The surface that this binder covers is a helical stretch and its neighbouring loops, where hydrophobic side chains lie among lysines and an arginine. It belongs to a beta-lactamase-inhibitor-like, PepSY-like domain-containing protein from Chitinophagaceae. Every structure and binding change described here is a computational prediction, not an observation.

The target sequence, possibly one domain of the protein, is: MKNVILTCIASLVVVAQLSAQQTGRPVITDNLQSMQMNALPVSKIHVKAMRDFLKRDKPAANAEWMIVENGFVVKYTDKNNSHCRSVYNSRGQFSYTIKQYYESNMPRDVRGMVKSQYYDFTITLVEEIITPLRPLVYVVHLEDANTLKNIRISDREMEVKDEYKRNWPK

The starting binder, a 69-residue helical miniprotein, is: NEEEEKEYKKEAEEMAKEMEEQLKEVDGEDRKELEAEFEEAKNSKGYEAVAKFYMIKIKYYTVLYKLNQ

The binder's third helix makes most of the initial contact. Its Tyr47, Val50, Tyr54 and Lys57 lie along the target's Ser43, Val47, Met50 and Leu54, while its Tyr61, Thr62 and Tyr65 meet the loops beyond. From the first helix, binder Glu11 forms a salt bridge with target Arg51. Each mutant is made from the incumbent, the best design so far, and judged against it.

When tryptophan is put in place of the binder's Tyr54, contact with the target should weaken. The tyrosine, on the third helix, rests against target Met50 and Leu54, whereas the mutant cannot be placed on the target with confidence. The larger indole may not fit between the helices, though that is conjecture without a reliable structure. Tyrosine stays.

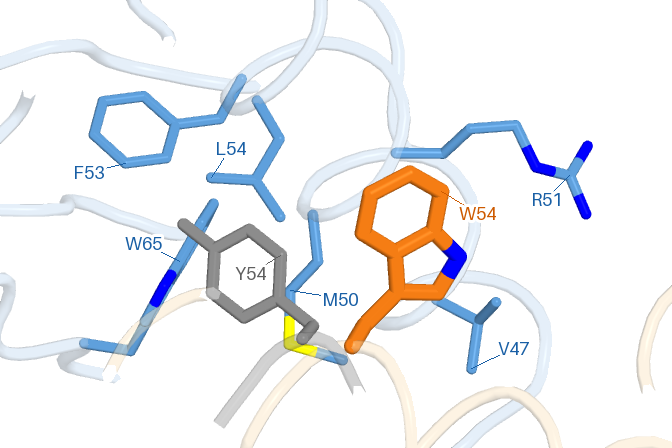
Tryptophan in place of Tyr54 near target Met50, Arg51 and Leu54, with the old side chain gray, the new one orange and target residues blue. Each close-up shows one of several predicted models, with close polar atoms joined by dashes; the text goes by what most predictions agree on, which may be fewer bonds.

Given glutamine in place of Ala51, the mutant is expected to surpass the incumbent in binding by a wide margin. The alanine, a turn earlier on the same helix, only grazes target Val42, Val47 and Met50. Glutamine settles against these and Ser43, and hydrogen bonds to the target backbone at Val42, Ser43 and Ile45. It seems to fill a gap while supplying partners for exposed main-chain groups. This mutant becomes the incumbent.

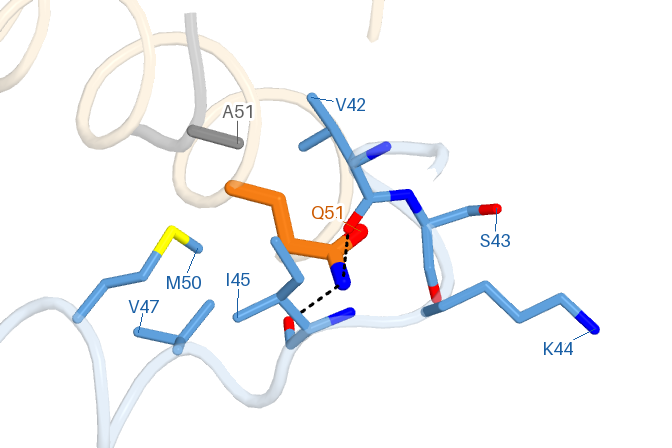
Glutamine in place of Ala51, with target Val42, Ser43, Ile45, Val47 and Met50.

Methionine in place of Ile58 renders the binder more potent in the prediction. Both side chains extend from the third helix to the same hydrophobic cluster, target Met50, Phe53, Leu54 and Trp65. Nearby, binder Met55 gains contact with target Met50, while binder Tyr54 loses a hydrogen bond to target Arg51. Flexible, unbranched methionine may conform to the cluster better than isoleucine does. The edit is carried forward.

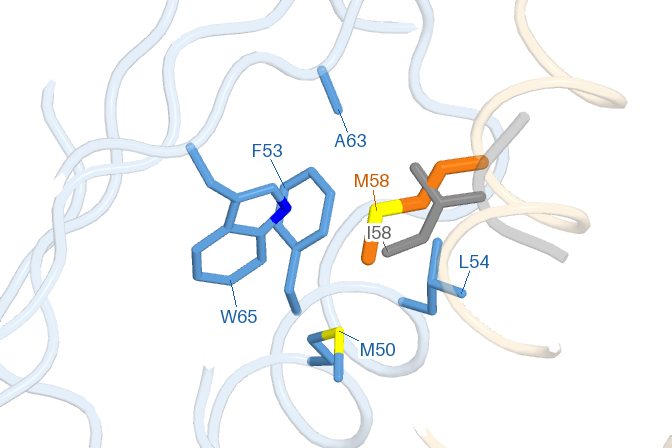
Methionine in place of Ile58, with target Met50, Phe53, Leu54 and Trp65.

The mutant with aspartate in place of Glu18 and lysine in place of Tyr65 is predicted to bind less strongly. Binder position 18, on the first helix, has no lasting target contact in either form. Near the binder's C-terminus, Tyr65 lies against target Ala61, Thr77 and Asn81, hydrogen bonding to the last. Lysine keeps Ala61 and that bond but gives up the other packing. A new bond to the backbone of target Asp78, and the restored one between binder Tyr54 and target Arg51, evidently do not compensate. Neither edit is kept.

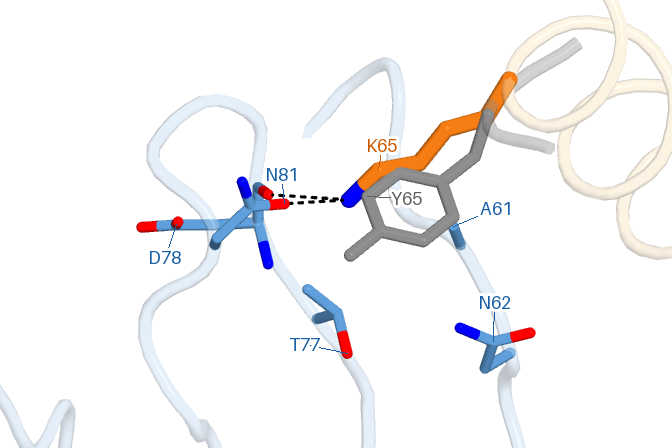
Lysine in place of Tyr65, with target Ala61, Thr77, Asp78 and Asn81.

With lysine in place of Tyr65 as the only edit, the predicted advantage goes to the incumbent. The lysine again touches target Ala61 and hydrogen bonds to Asn81, without the ring's packing against Thr77 and Asn81. This edit is thus enough to incur a cost, plausibly because a slender chain covers the loops less well than an aromatic face.

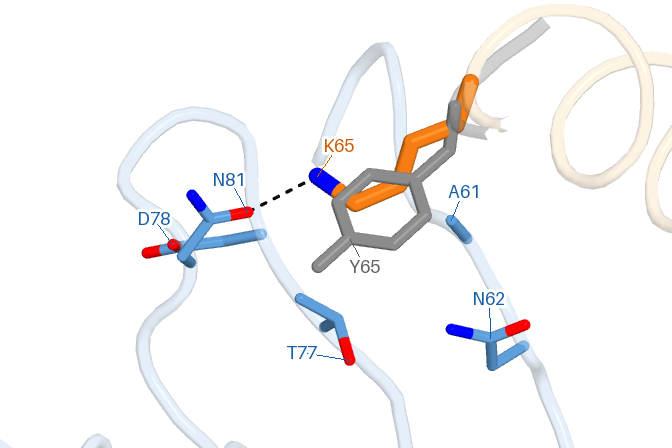
Lysine in place of Tyr65 as a single edit, with target Ala61, Thr77 and Asn81.

When leucine is put in place of Gln51, contact with the target should weaken sharply. Leucine still meets target Val47 and Met50, but it cannot make the amide's backbone hydrogen bonds. The binder's Tyr47 and Val50 come away from target Val47, while its Glu4 and Tyr8 find target Lys44. The glutamine appears to fix the helix in position as well as fill space, and it is retained.

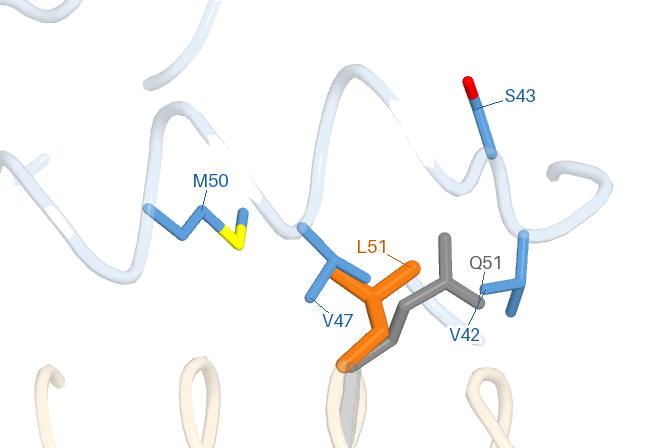
Leucine in place of Gln51, the two binders overlaid, with target Val42, Ser43, Val47 and Met50.

Given lysine in place of Arg31, the mutant is expected roughly to equal the incumbent in binding. The position lies on the binder's second helix, where neither side chain holds any contact with the target, and the positive charge is conserved. Arginine stays.

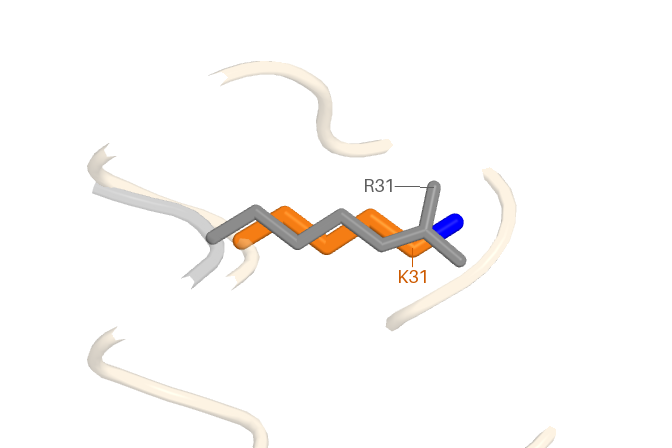
Lysine in place of Arg31, with no target residue near enough to draw.

Isoleucine in place of Glu11, together with phenylalanine in place of Tyr47, renders the binder far less potent in the prediction. In the incumbent, Glu11 pairs with target Arg51, and Tyr47 both leans on target Val47 and hydrogen bonds to its backbone. The edits remove a charge and a hydroxyl, and no dependable bound arrangement emerges. The loss cannot be apportioned between them, and both are dropped.

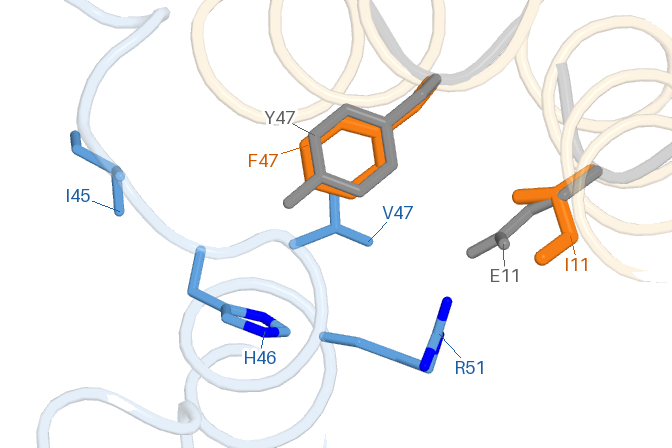
Isoleucine in place of Glu11 and phenylalanine in place of Tyr47, overlaid on the incumbent, with target Ile45, His46, Val47 and Arg51.

The mutant with alanine in place of Glu11 is predicted to bind much less strongly. Alanine cannot form the salt bridge to target Arg51, and the binder's placement again becomes uncertain. Since removing the carboxylate suffices, the ion pair may well anchor the first helix to the target. Whether the hydroxyl of binder Tyr47 also matters remains open.

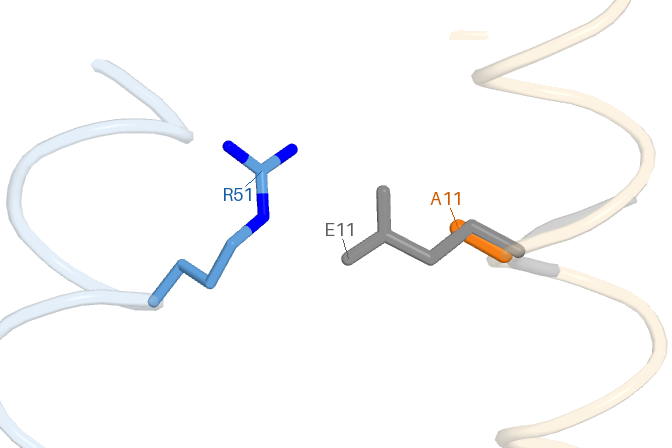
Alanine in place of Glu11, overlaid on the incumbent, with target Arg51.

With leucine in place of Met55, the computed advantage in binding lies with the incumbent. From the third helix, methionine reaches target Val42, Met50 and Trp65. Leucine keeps Val42 and Met50 but misses Trp65, and binder Gln51 no longer presses against target Val42. The shorter, branched side chain seems unable to span the patch.

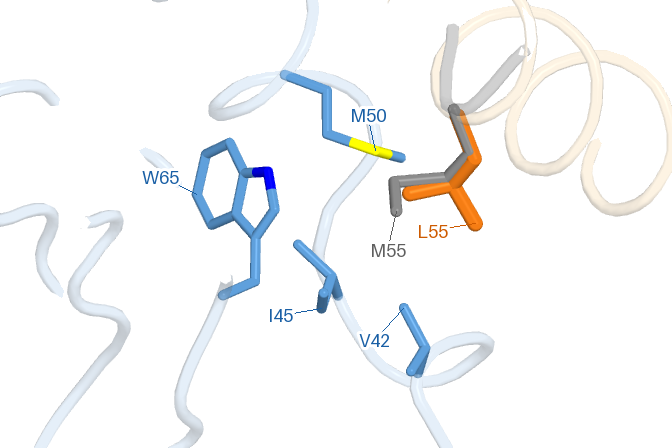
Leucine in place of Met55, with target Val42, Met50 and Trp65.

When tyrosine is put in place of Phe38 and tryptophan in place of Tyr60, contact with the target should strengthen. Neither position, on the second and third helices respectively, engages the target steadily before or after, yet the interface adjusts. Binder Tyr54 regains its hydrogen bond to target Arg51. Binder Thr62 trades a bond to the backbone of target Asn62 for packing against Pro59 and Ala60, and binder Tyr65 moves from target Ala61 and Thr77 to Ala60 and Lys79. Altered packing within the binder could be responsible, but the contacts do not establish this, and neither edit can be credited alone. Both enter the incumbent.

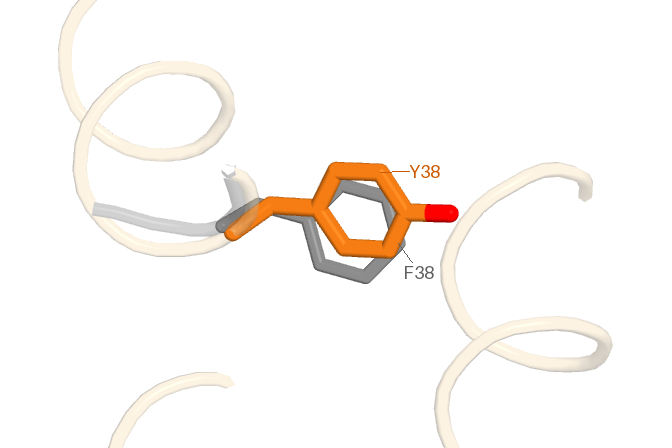
Tyrosine in place of Phe38, with no target residue near enough to draw.

Given aspartate in place of Glu18 and lysine in place of Tyr65 on this new background, the mutant is expected to fall far short of the incumbent in binding. Position 18 remains out of contact. Tyr65 now lies on target Ala60 and Lys79 and hydrogen bonds to the latter's backbone, whereas lysine turns to Ala61 and Asn81. Binder Thr62 reverts to its earlier backbone bond, leaving target Pro59 and Ala60, and binder Met55 loses target Trp65. The pair is discarded.

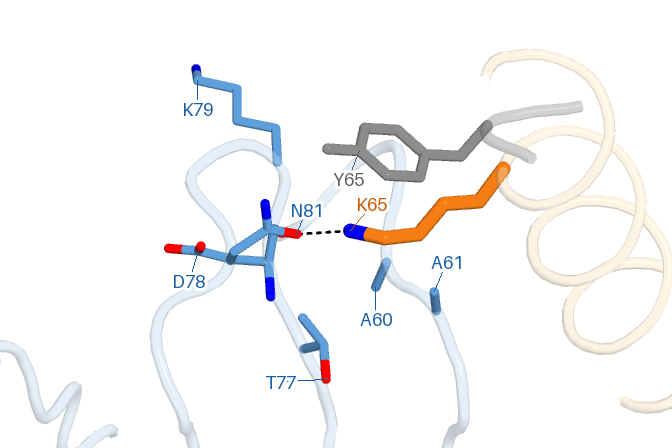
Lysine in place of Tyr65, with target Ala60, Ala61, Lys79 and Asn81.

Lysine in place of Tyr65, taken alone, renders the binder less potent in the prediction. It exchanges target Ala60 and Lys79 for contact with Ala61 and hydrogen bonds to Asn81 and the Asp78 backbone. Binder Met55 withdraws from target Met50 and Trp65, and binder Thr62 from target Pro59. On both backgrounds, the lysine's polar contacts seem a poor substitute for the ring's packing.

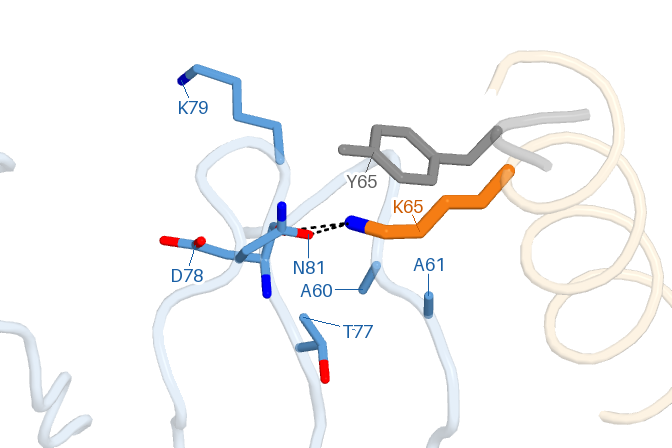
Lysine in place of Tyr65 as a single edit, with target Ala60, Ala61, Asp78, Lys79 and Asn81.

The mutant with glutamate in place of Tyr8 is predicted to bind far less strongly. This first-helix tyrosine only brushes target Val47 and Arg51, and glutamate makes no lasting contact, but the whole binder shifts. Its Glu4 and Tyr47 engage target Lys44, Tyr47 loses its bond to the backbone of target Val47, and Gln51 leaves target Val42 while gaining a bond to His46. The ring may brace the binding face, a role that its slight direct contact would conceal. Tyrosine is retained.

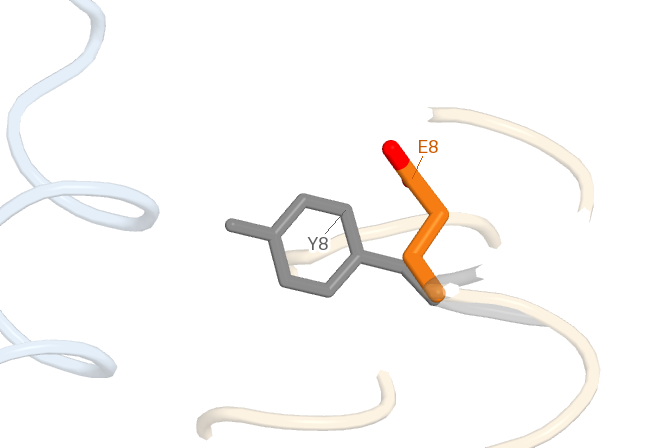
Glutamate in place of Tyr8, the two binders overlaid, with no target residue near enough to draw.

With methionine in place of Leu67, predicted binding is essentially a tie. Neither hydrophobic side chain, at the end of the binder's third helix, keeps contact with the target, so the incumbent stands.

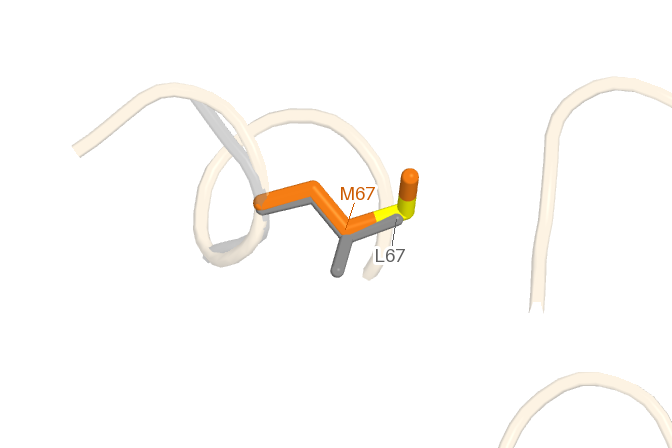
Methionine in place of Leu67, with no target residue near enough to draw.

When aspartate is put in place of Glu18 by itself, contact with the target should persist about unchanged. Both acids stay clear of the interface, and the edit is not adopted. This points to the lysine as the main liability in the earlier pairs, although the contacts do not clearly explain why the pair fares worse than lysine alone on this background.

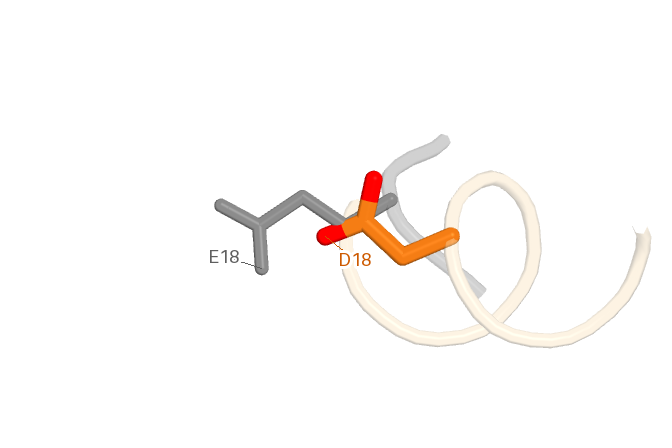
Aspartate in place of Glu18, with no target residue near enough to draw.

Given leucine in place of Met58, the mutant is expected to bind far more weakly than the incumbent. Leucine retains target Phe53, Leu54 and Trp65 but exchanges Met50 for Ala63. Binder Gln51 loses its bond to the backbone of target Ser43, and binder Thr62 slides from target Pro59 and Ala60 to Asn62. Isoleucine does reach Met50 and still trails methionine, so the common drawback may be branching. Methionine stays.

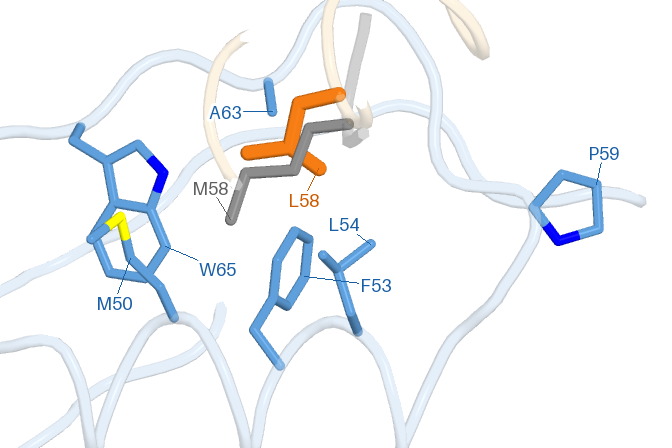
Leucine in place of Met58, with target Met50, Phe53, Leu54, Ala63 and Trp65.

Lysine in place of Arg31, made on the present incumbent, leaves the binder neither appreciably more nor less potent in the prediction. As before, this second-helix position has no sustained contact with the target, and arginine remains.

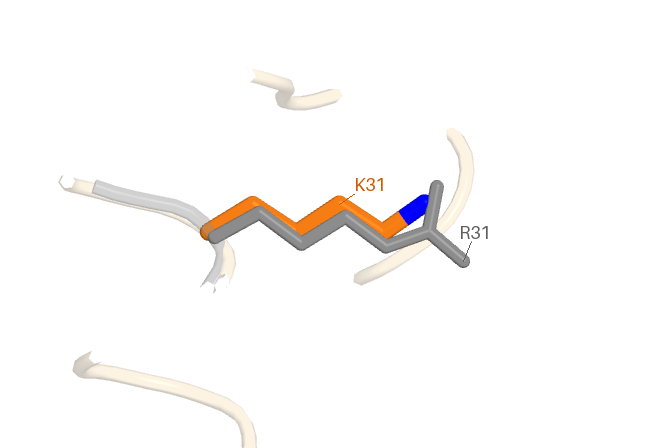
Lysine in place of Arg31 on the present background, with no target residue near enough to draw.

The mutant with leucine in place of Gln51 on this background is predicted to bind much less strongly. Leucine touches target Val42, His46, Val47 and Met50, but the backbone hydrogen bonds are gone. Binder Tyr47 drifts from target Val47 to Ser43 and Lys44, and binder Met55 loses target Val42. Even ample hydrophobic contact apparently cannot replace the amide.

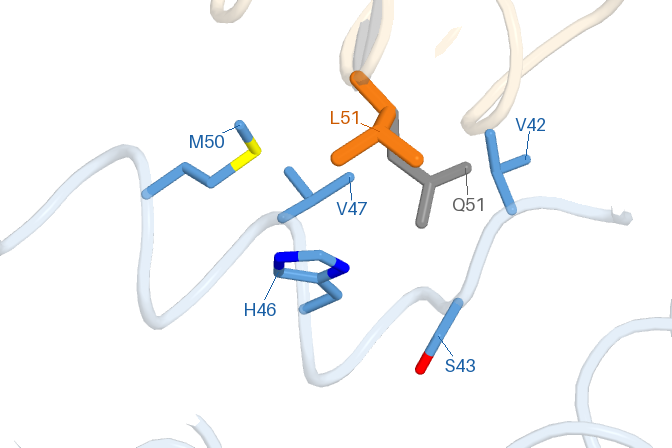
Leucine in place of Gln51, the two binders overlaid, with target Val42, His46, Val47 and Met50.

The best design overall therefore has tyrosine in place of Phe38, glutamine in place of Ala51, methionine in place of Ile58 and tryptophan in place of Tyr60. It is predicted to bind far better than the starting design, through a confidently modelled interface.

Its sequence is: NEEEEKEYKKEAEEMAKEMEEQLKEVDGEDRKELEAEYEEAKNSKGYEAVQKFYMIKMKWYTVLYKLNQ

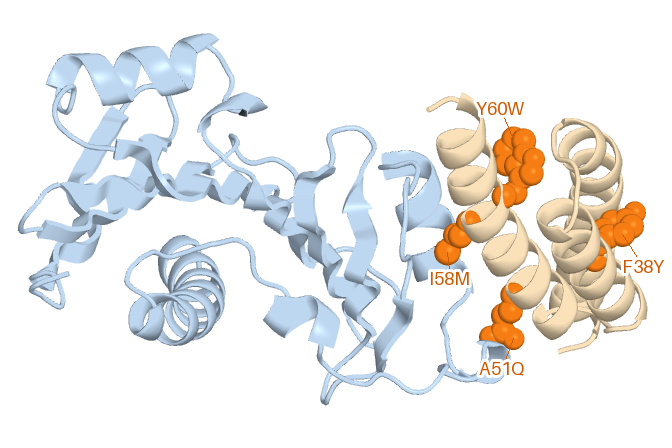
The whole final complex, with the target pale blue, the binder pale orange and side chains that differ from the start as orange spheres.

For this target, the predictions favor a hydrophobic helical face held in register by polar contacts. The binder needs glutamine at 51 to meet the target backbone at Val42, Ser43 and Ile45, and glutamate at 11 to pair with target Arg51. Between the helices, the predictions favor methionines at binder positions 55 and 58, against the target cluster around Met50 and Trp65, and tyrosine at 54, beside target Met50, Arg51 and Leu54. Binder Tyr65 suits the loops at target Ala60 and Lys79, and binder Tyr47 lies on target Val47, though its own contribution is not isolated. Behind the contact face, Tyr8 is worth keeping, as are Tyr38 and Trp60 as a pair, while conservative edits at binder positions 18, 31 and 67 make little difference alone.

The predictions disfavor removing the binder's charge at 11, alanine or leucine at 51, tryptophan at 54, the branched side chains tried at 55 and 58, and trading the rings at 8 and 65 for charged residues.